# A Three-Helix Minibinder on a Replication-Region DNA-Binding Domain

The target is the N-terminal DNA-binding region of a replication protein from Delftia, possibly one domain of the full sequence. The binder is an 80-residue chain of three helices.

Target sequence: MSRPDELSKQQEEASQKNDESIIEAFKKLEAEVGPGRRLPTVETVASMSGVARNTVRNRDWALKRLKHIKEAYKAARVGKDIAAGAESQPTPAQLVTALQEQVDGLLRQNAMLYEEVLYLRKLVATKDLELDELRSSRELSGNVRYLR

Starting design: SFEKEREAALKEVAKVEGDPEKIAKLMAKTLKNIASIKEEIQEVKEEIAESDDSEELKQLLEDTEKELAIQEEILNILAN

In silico complex, binder last:
């Protein structure tokens, strides 16, 4: 005899505690500007919050918030590079170079993601064929109402 | 540990065995995870290249590469 209500309540409470821990980690990462900064990755968030990496990856809201933190981290890094070059003054050429490197990195990532999408499409097509074979063997073909 | 993480992932694969819709969902999620982890590996490598003290970042890179290996193993199982 199981107690489904008790297990469901325990799972909801653990999930809420996990959410609260992840939110606290994000607040810390968002507050870290300059010297104490940690690289904002899923591993970093998981380590800070004491949850498994997959726990973070299962939460779309967490991944979206992490993406925004990554964007702020990159922006702070560009500002740091400008400031380092501006012990005299920042030059437009230095800004252009940094932005071009960022664009090149994004283009490479886009190409990698595109290749993975093509791979996924092939896998889905293969699995669709396997499903069609399984449906044929389990068949409801005797139930198809075609006049013969 | 990564071994426990791997075991948990394999349990997820076992739960979806025989259910094509759940298999397809898990494959899509696994591919999304792989892409995200590969992006984070590049982010860590870029940070290591700019850091004078990289011990913490090297450990982060190693941990992230182990996570990738787990996800690639899961994808391989789901694809076969």
């Amino acid at each position: 005899m199981s107690r489904p209500d008790e297990l469901s309540k325990q799972q909801e409470e653990a999930s809420q505690k996990n959410d609260e821990s992840i939110i606290e980690a994000f607040k810390k990462l968002e507050a870290e500007v300059g010297p104490g900064r940690r690289l904002p990755t899923v591993e970093t968030v998981a380590s800070m919050s004491g949850v498994a990496r997959n726990t973070v990856r299962n939460r779309d809201w967490a991944l979206k918030r992490l993406k925004h933190i990554k964007e702020a981290y990159k922006a702070a890094r560009v500002g740091k590079d400008i400031a380092a070059g501006a012990e005299s003054q920042p030059t437009p050429a230095q800004l252009v170079t940094a932005l071009q490197e960022q664009v090149d990195g994004l283009l490479r990532q886009n190409a990698m993601l595109y290749e993975e999408v093509l791979y996924l499409r092939k896998l889905v097509a293969t699995k669709d064929l396997e499903l069609d074979e399984l449906r044929s063997s389990r068949e409801l073909s005797g139930n198809v109402r075609y006049l013969r | 540990s990564f071994e426990k993480e791997r075991e948990a992932a394999l349990k997820e694969v076992a739960k979806v065995e025989g259910d094509p819709e759940k298999i397809a969902k898990l494959m899509a999620k696994t591919l999304k995870n792989i892409a995200s982890i590969k992006e984070e590996i590049q982010e860590v490598k870029e940070e290591i290249a700019e850091s004078d003290d990289s011990e913490e970042l090297k450990q982060l890179l190693e941990d992230t590469e182990k996570e990738l290996a787990i996800q690639e193993e899961i994808l391989n199982i789901l694809a076969n």

Nothing here has been measured in a laboratory: the structures are modelled, and each effect is judged by how sure a structure prediction model is of the interface.

In the starting design, helix 2 of the binder carries most of the contact. Binder Glu40 sits near its middle, forming salt bridges with target Arg57 and Lys70 and a hydrogen bond to the backbone of target Val42. Around it, binder Asn33 and Ile37 rest against target Arg57, and binder Glu43 pairs with target Lys70. Further along, binder Val44 touches target Leu39, and binder Glu47 reaches target Tyr73 and Arg77. Helix 1 contributes binder Phe2 and Glu5, both at target Arg53. Helix 3 contributes binder Leu60, against target Leu39 and Glu43, and binder Glu67, paired with target Arg57. The pattern is largely acidic binder residues facing basic target residues, around a small nonpolar patch.

Each candidate below is compared with the current lead. A candidate that scores above it becomes the new lead, with all its mutations.

1. The first candidate carries K29Q and S36N in helix 2 and Q71N in helix 3. The trio is predicted to be harmful, so the starting design remains the current lead. Gln29 keeps the hydrogen bond that Lys29 makes to target Asn58, but Asn36 only grazes target Arg57, where Ser36 hydrogen-bonds. Asn71 adds little. The binder also shifts, and Glu40 loses several contacts, including its bond to the Val42 backbone. Those losses may matter most, though no single mutation can be blamed.

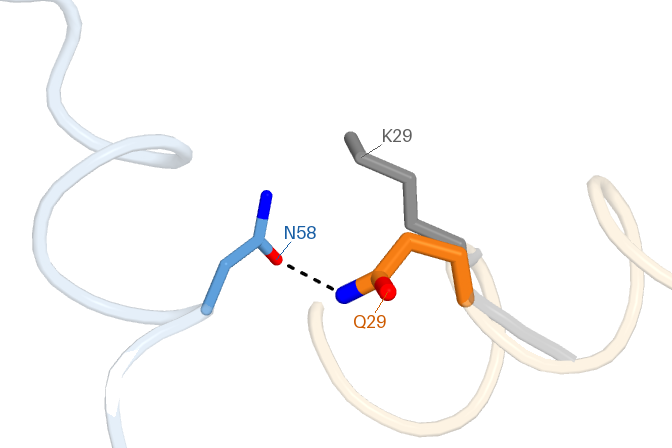
Close-up of K29Q near target Asn58, with the old binder laid onto the new pose: old side chain gray, new one orange, target blue. In every panel, a dashed line is a polar contact in that particular model; the text follows the consensus of the predictions, so the two can differ.

2. The next candidate combines K29Q, S36N and E40D, all in helix 2. Its predicted affinity is lower than the lead's. Gln29 now merely brushes target Arg57 and Asn58, while Asn36 keeps the hydrogen bond to Arg57. Asp40 retains both salt bridges and the bond to the Val42 backbone, but no longer rests against the side chains of Val42 and Lys70, perhaps because Asp is shorter than Glu. Asn33 gains a hydrogen bond to target Asn54. The contacts do not show which mutation costs most.

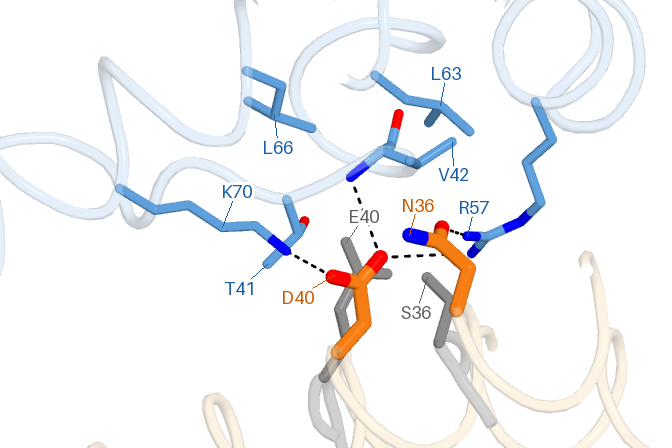
Close-up of E40D and S36N with target Thr41, Val42, Arg57, Leu63, Leu66 and Lys70.

3. This candidate has F2Q in helix 1, with P20N and E43H in helix 2. It scores far below the current lead, and the model settles on no reliable binding arrangement, so the new contacts cannot be read. In the lead, Phe2 lies against target Arg53, Pro20 hardly meets target Leu131, and Glu43 pairs with target Lys70. Putting a polar side chain in place of nonpolar Phe2 may contribute.

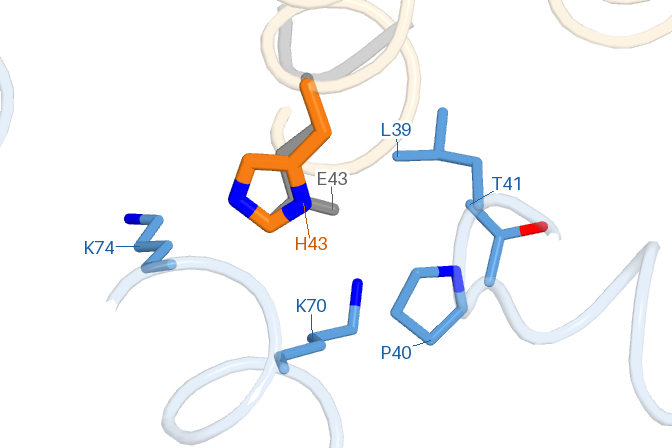
Close-up of E43H, laid onto the earlier pose, with target Leu39, Pro40, Thr41, Lys70 and Lys74.

4. Here F2L in helix 1 joins K32Y and V44T in helix 2. The combination is predicted to impair binding severely, again without a dependable pose. What is at stake is Phe2's contact with target Arg53, Lys32's salt bridge with target Asp60 and Val44's contact with target Leu39. Tyr32 cannot supply the positive charge that faced Asp60, a plausible part of the loss.

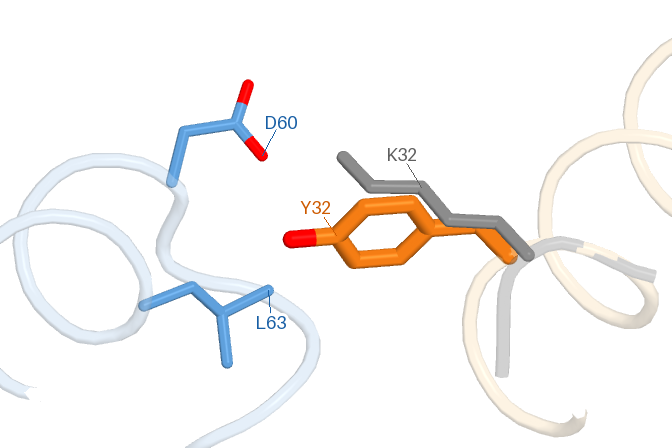
Close-up of K32Y, laid onto the earlier pose, with target Asp60 and Leu63.

5. A35V in helix 2 is paired with L60F and E67K in helix 3. Predicted affinity is much lower, and the complex is not placed with confidence. Ala35 scarcely meets target Glu116, but Leu60 rests on target Leu39 and Glu43, and Glu67 forms a salt bridge with target Arg57 beside Arg53. Lys67 would bring positive charge towards two arginines, which probably hurts.

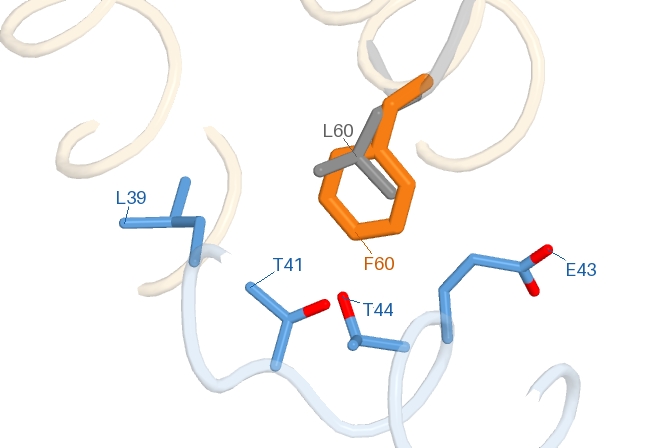
Close-up of L60F, laid onto the earlier pose, with target Leu39, Thr41, Glu43 and Thr44.

6. The mutations are I34Y and E40M in helix 2 and A79Q in helix 3. This candidate is predicted to be strongly harmful, with no trustworthy interface. Ile34 and Ala79 have no steady target contact in the lead, whereas Glu40 pairs with target Arg57 and Lys70. Methionine has no charge to offer those residues, so E40M is a reasonable suspect, though not an isolated one.

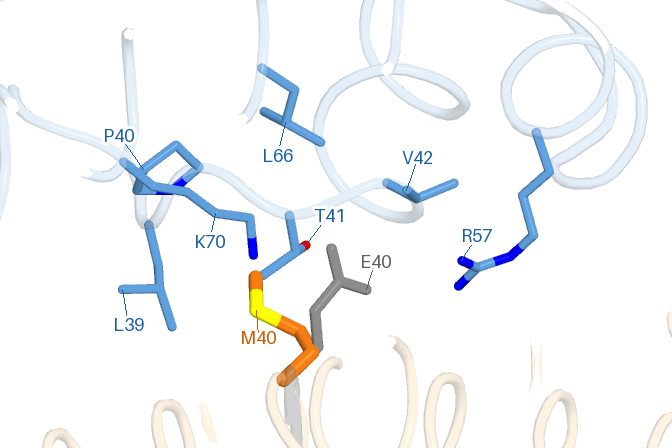
Close-up of E40M, laid onto the earlier pose, with target Leu39, Pro40, Thr41, Val42, Arg57, Leu66 and Lys70.

7. M27Y, A35V and I37E all fall in helix 2. Together they score far below the lead, and the model gives no firm pose. Met27 and Ala35 make only marginal contact, with target Lys127 and Glu116 respectively, while Ile37 lies against target Arg57. An acid at 37 might be expected to suit that arginine, so the contacts do not explain this result.

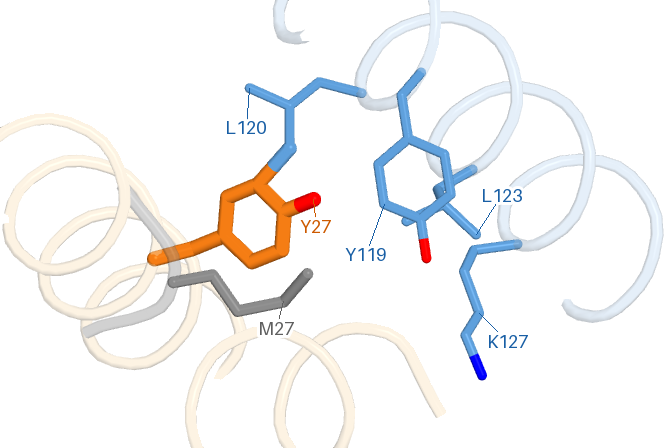
Close-up of M27Y with target Tyr119, Leu120, Leu123 and Lys127.

8. This candidate takes E40Q and E50D in helix 2 and E67R in helix 3. It is predicted to impair binding by a large margin, and its interface is unresolved. In the lead, Glu40 pairs with target Arg57 and Lys70, Glu50 pairs with target Arg77 while lying near target Asp81, and Glu67 pairs with target Arg57. Two of the three changes remove negative charge facing basic residues, a likely handicap.

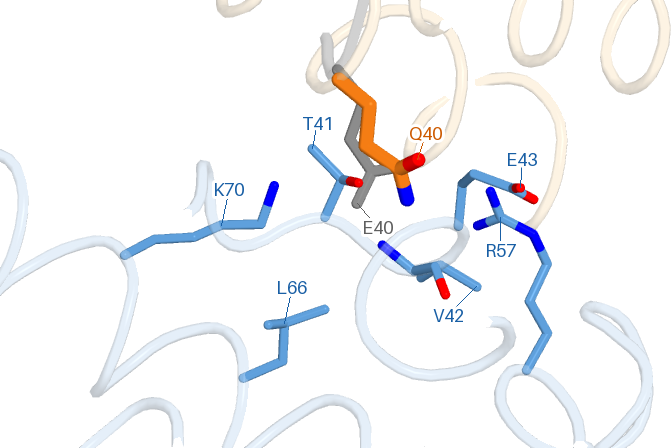
Close-up of E40Q, laid onto the earlier pose, with target Thr41, Val42, Glu43, Arg57, Leu66 and Lys70.

9. L31F, E39L and E40R are all in helix 2. Predicted affinity is far lower than the lead's, with no confident placement. Leu31 and Glu39 make no steady target contact, so the visible stake is Glu40. Arginine there would set positive charge near target Arg57 and Lys70, which probably repels.

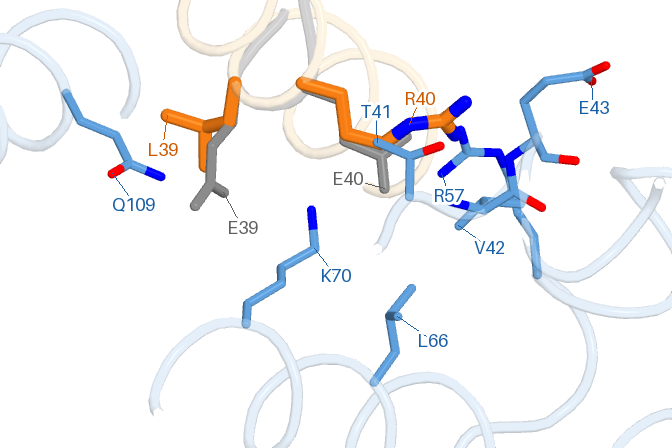
Close-up of E40R and E39L, laid onto the earlier pose, with target Thr41, Val42, Glu43, Arg57, Leu66, Lys70 and Gln109.

10. K29H and A35I in helix 2 come with L60R in helix 3. The candidate is predicted to be very harmful, although its contacts can be read. His29 keeps the hydrogen bond to target Asn58 and also rests against it, and Ile35 now leans on target Glu116. Arg60 gains a hydrogen bond to target Thr44 but gives up Leu60's contact with target Leu39 and Glu43. Losing that nonpolar contact with Leu39 may outweigh the gains.

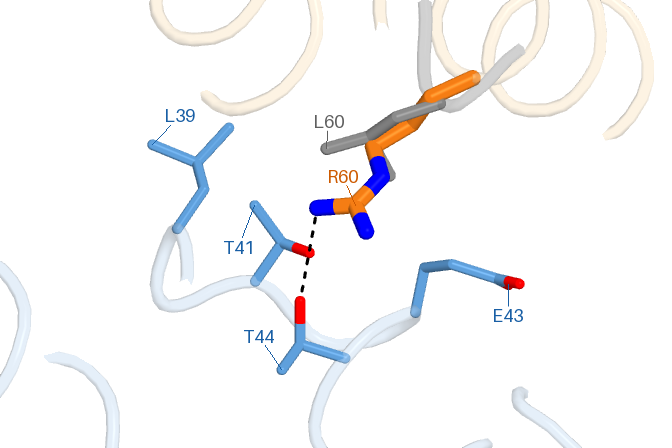
Close-up of L60R with target Leu39, Thr41, Glu43 and Thr44.

11. E39Q, E40D and E47D lie along helix 2. The set scores below the current lead. Position 39 touches nothing before or after. Asp40 holds its salt bridges with target Arg57 and Lys70 but loses the Val42 backbone bond, and Asp47 gives up target Leu39, Tyr73 and Arg77 for a slight touch on Lys74. The binder moves as well, and Val44 leaves Leu39. This wider displacement probably contributes to the loss.

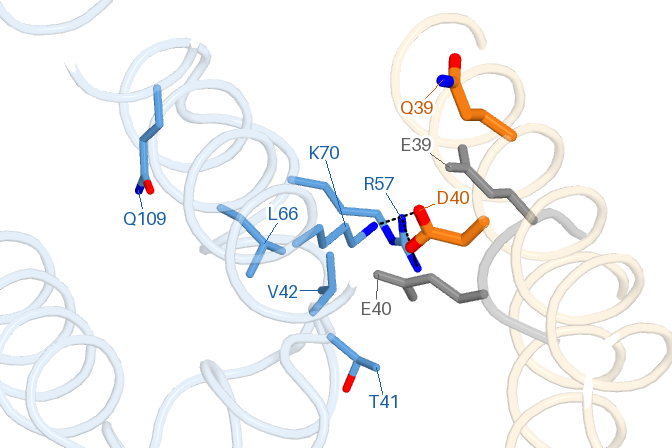
Close-up of E40D and E39Q with target Thr41, Val42, Arg57, Leu66, Lys70 and Gln109.

12. The candidate combines N33Y and E43F in helix 2 with E67D in helix 3. It is predicted to improve binding, and all three mutations are carried forward in the new lead. Tyr33 spreads over target Asn54, Arg57 and Asn58 and hydrogen-bonds to Asn58, where Asn33 met only Arg57. Phe43 gives up the salt bridge with target Lys70 but covers Leu39, Pro40, Thr41, Lys70 and Lys74. Asp67 pairs with both Arg53 and Arg57. Glu40 loses its salt bridge with Arg57, yet the larger aromatic surfaces may more than compensate.

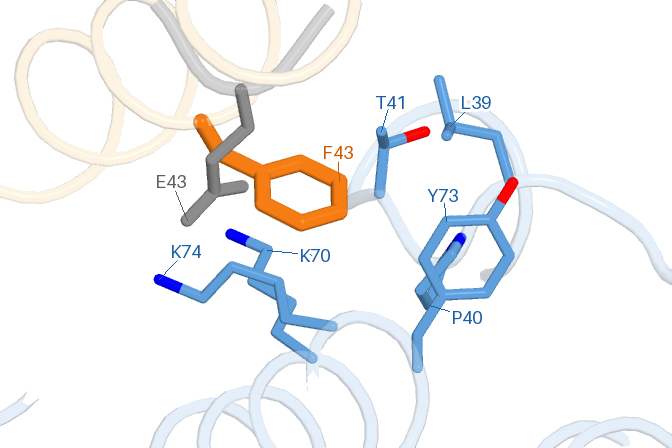
Close-up of E43F with target Leu39, Pro40, Thr41, Lys70, Tyr73 and Lys74.

13. Y33E, S36E and E47S are placed in helix 2 of the new lead. Predicted affinity falls a long way. Glu33 meets only target Arg57, losing Asn54 and Asn58; Glu36 leaves Arg57 and just skims Leu63; Ser47 keeps Leu39 but not Tyr73 or Arg77. Glu5 gains contact with target Arg53, evidently not enough to offset this. The smaller, uncharged Ser47 cannot replace the salt bridge with Arg77, one probable cost.

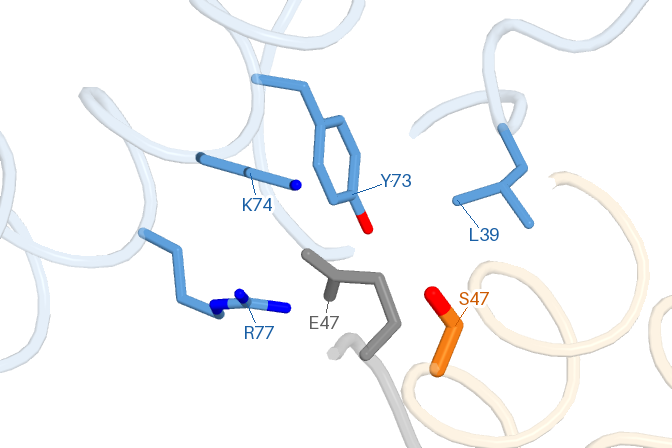
Close-up of E47S with target Leu39, Tyr73, Lys74 and Arg77.

14. E5K in helix 1 is joined by L31V and Y33T in helix 2. The trio is predicted to be severely harmful. Lys5 sits near target Arg53, so a salt bridge becomes a likely repulsion between positive charges. Thr33 retains only a faint touch on target Asn54 and Arg57, and position 31 remains without steady contact. Nearby, Ser36 loses Arg57 and Glu47 loses Tyr73.

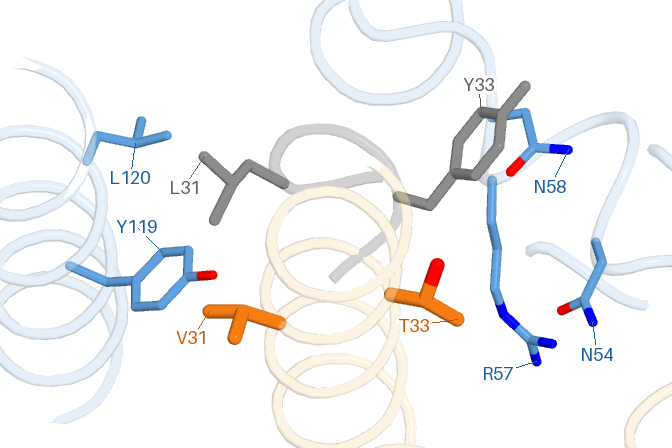
Close-up of Y33T and L31V with target Asn54, Arg57, Asn58, Tyr119 and Leu120.

15. Y33S and K38H in helix 2 accompany A79E in helix 3. This candidate scores below the lead. Ser33 hydrogen-bonds to target Asn54 but abandons the broad contact of Tyr33 with Asn54, Arg57 and Asn58. Positions 38 and 79 make no steady contact in either version. Serine's small size is the likeliest visible reason, even though binder Gln71 gains a hydrogen bond to Asn54.

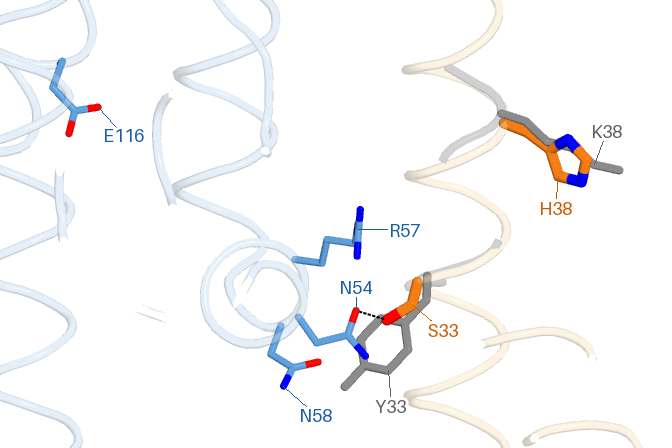
Close-up of Y33S and K38H with target Asn54, Arg57, Asn58 and Glu116.

16. E39K and E40M in helix 2 are combined with D67S in helix 3. The result is predicted to be far worse than the current lead, with no reliable pose. Glu39 is idle in the lead, but Glu40 pairs with target Lys70, and Asp67 with target Arg53 and Arg57. Both acids are replaced by uncharged side chains, which probably weakens the match to this basic surface.

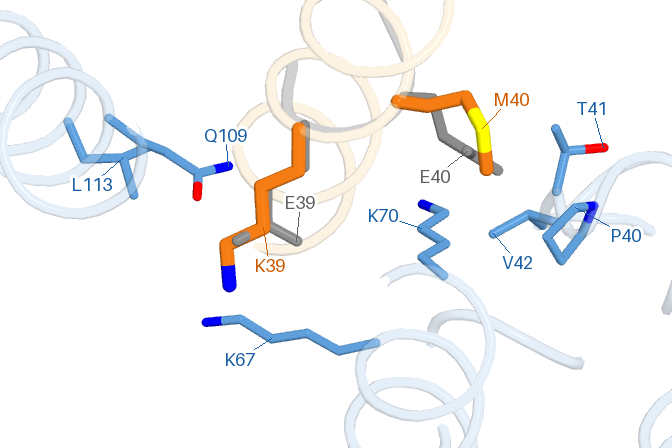
Close-up of E40M and E39K, laid onto the earlier pose, with target Pro40, Thr41, Val42, Lys67, Lys70, Gln109 and Leu113.

17. F2L in helix 1 comes with K29N and E40D in helix 2. The candidate scores above the lead, and its three mutations join the three already held. Leu2 stays against target Arg53, Asn29 drops a marginal touch on Asn58, and Asp40 keeps Thr41, the Val42 backbone bond and the Lys70 salt bridge. Glu5 newly meets target Ala52 and Arg53, which may offset smaller losses, among them Asp67's salt bridge with Arg53. The benefit belongs to the set, not to any one mutation.

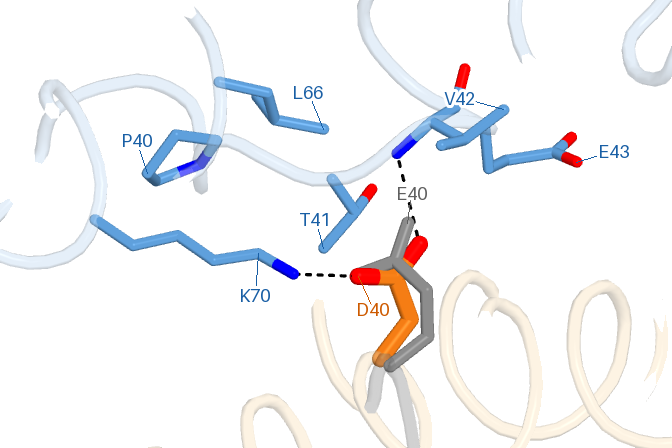
Close-up of E40D with target Pro40, Thr41, Val42, Glu43, Leu66 and Lys70.

18. N29Q and E50L in helix 2 are tried with D52G in the following loop. Together they are predicted to be harmless, leaving affinity about unchanged, and the lead stands. Gln29 gains a hydrogen bond to target Asn58. Leu50 still rests on target Arg77 and removes a negative charge from beside target Asp81. Position 52 touches nothing. These apparent gains bring no clear benefit, and the contacts do not say why.

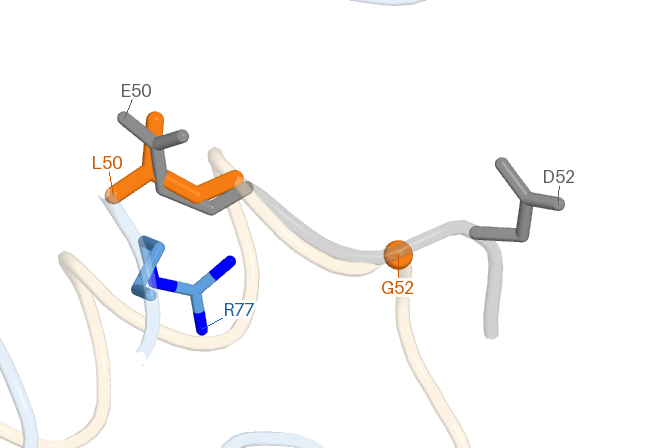
Close-up of E50L and D52G near target Arg77, with the old binder laid onto the new pose.

19. E46M and E47D in helix 2 are joined by L60K in helix 3. Predicted affinity is essentially level with the lead's, so nothing is carried forward. Met46 rests on target Lys74, and Asp47 keeps Leu39, Tyr73 and Arg77. Lys60 retains Leu39, pairs with target Glu43 and hydrogen-bonds to Thr44. Against these, Glu5 loses its packing on Arg53; gains and losses may simply balance.

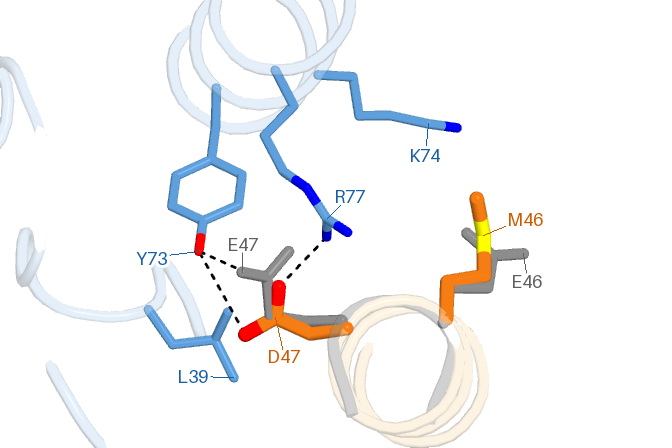
Close-up of E47D and E46M with target Leu39, Tyr73, Lys74 and Arg77.

The best design is therefore the lead from candidate 17, with F2L, K29N, N33Y, E40D, E43F and E67D. It is predicted to bind far better than the starting design.

Final design: SLEKEREAALKEVAKVEGDPEKIAKLMANTLKYIASIKEDIQFVKEEIAESDDSEELKQLLEDTEKDLAIQEEILNILAN

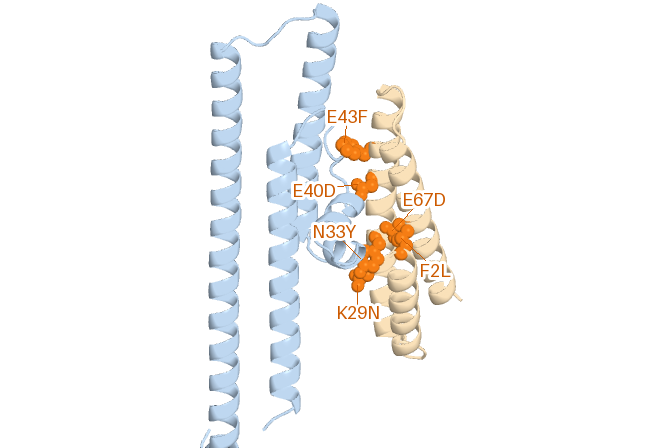
The whole final complex, target pale blue and binder pale orange, with side chains that differ from the start as orange spheres.

What does this target want from a binder? The predictions favor a helix whose aromatic residues flank an acid. Tyrosine at binder 33 covers target Asn54, Arg57 and Asn58; the Glu, Thr and Ser replacements all came in losing sets. Phenylalanine at 43 suits the patch from target Leu39 to Lys74. Position 40 appears to need an acid to face Lys70: every set with Met, Gln or Arg there fared far worse, while Asp appeared in both losing and winning sets.

Around this center, the predictions favor acids at binder 5 and 67, near target Arg53 and Arg57, and at 47, near Arg77. They also favor keeping lysine at 32 opposite Asp60, though that rests on one combined test. Position 60 seems to need contact with Leu39, which leucine and lysine both keep. Position 29 looks permissive, since its bond to Asn58 comes and goes without tracking the outcome.

The main things to avoid are positive charge facing target Arg53, Arg57 or Lys70, and small side chains at 33. Because mutations were always tested in groups, these remain predicted tendencies, not proven effects of single residues.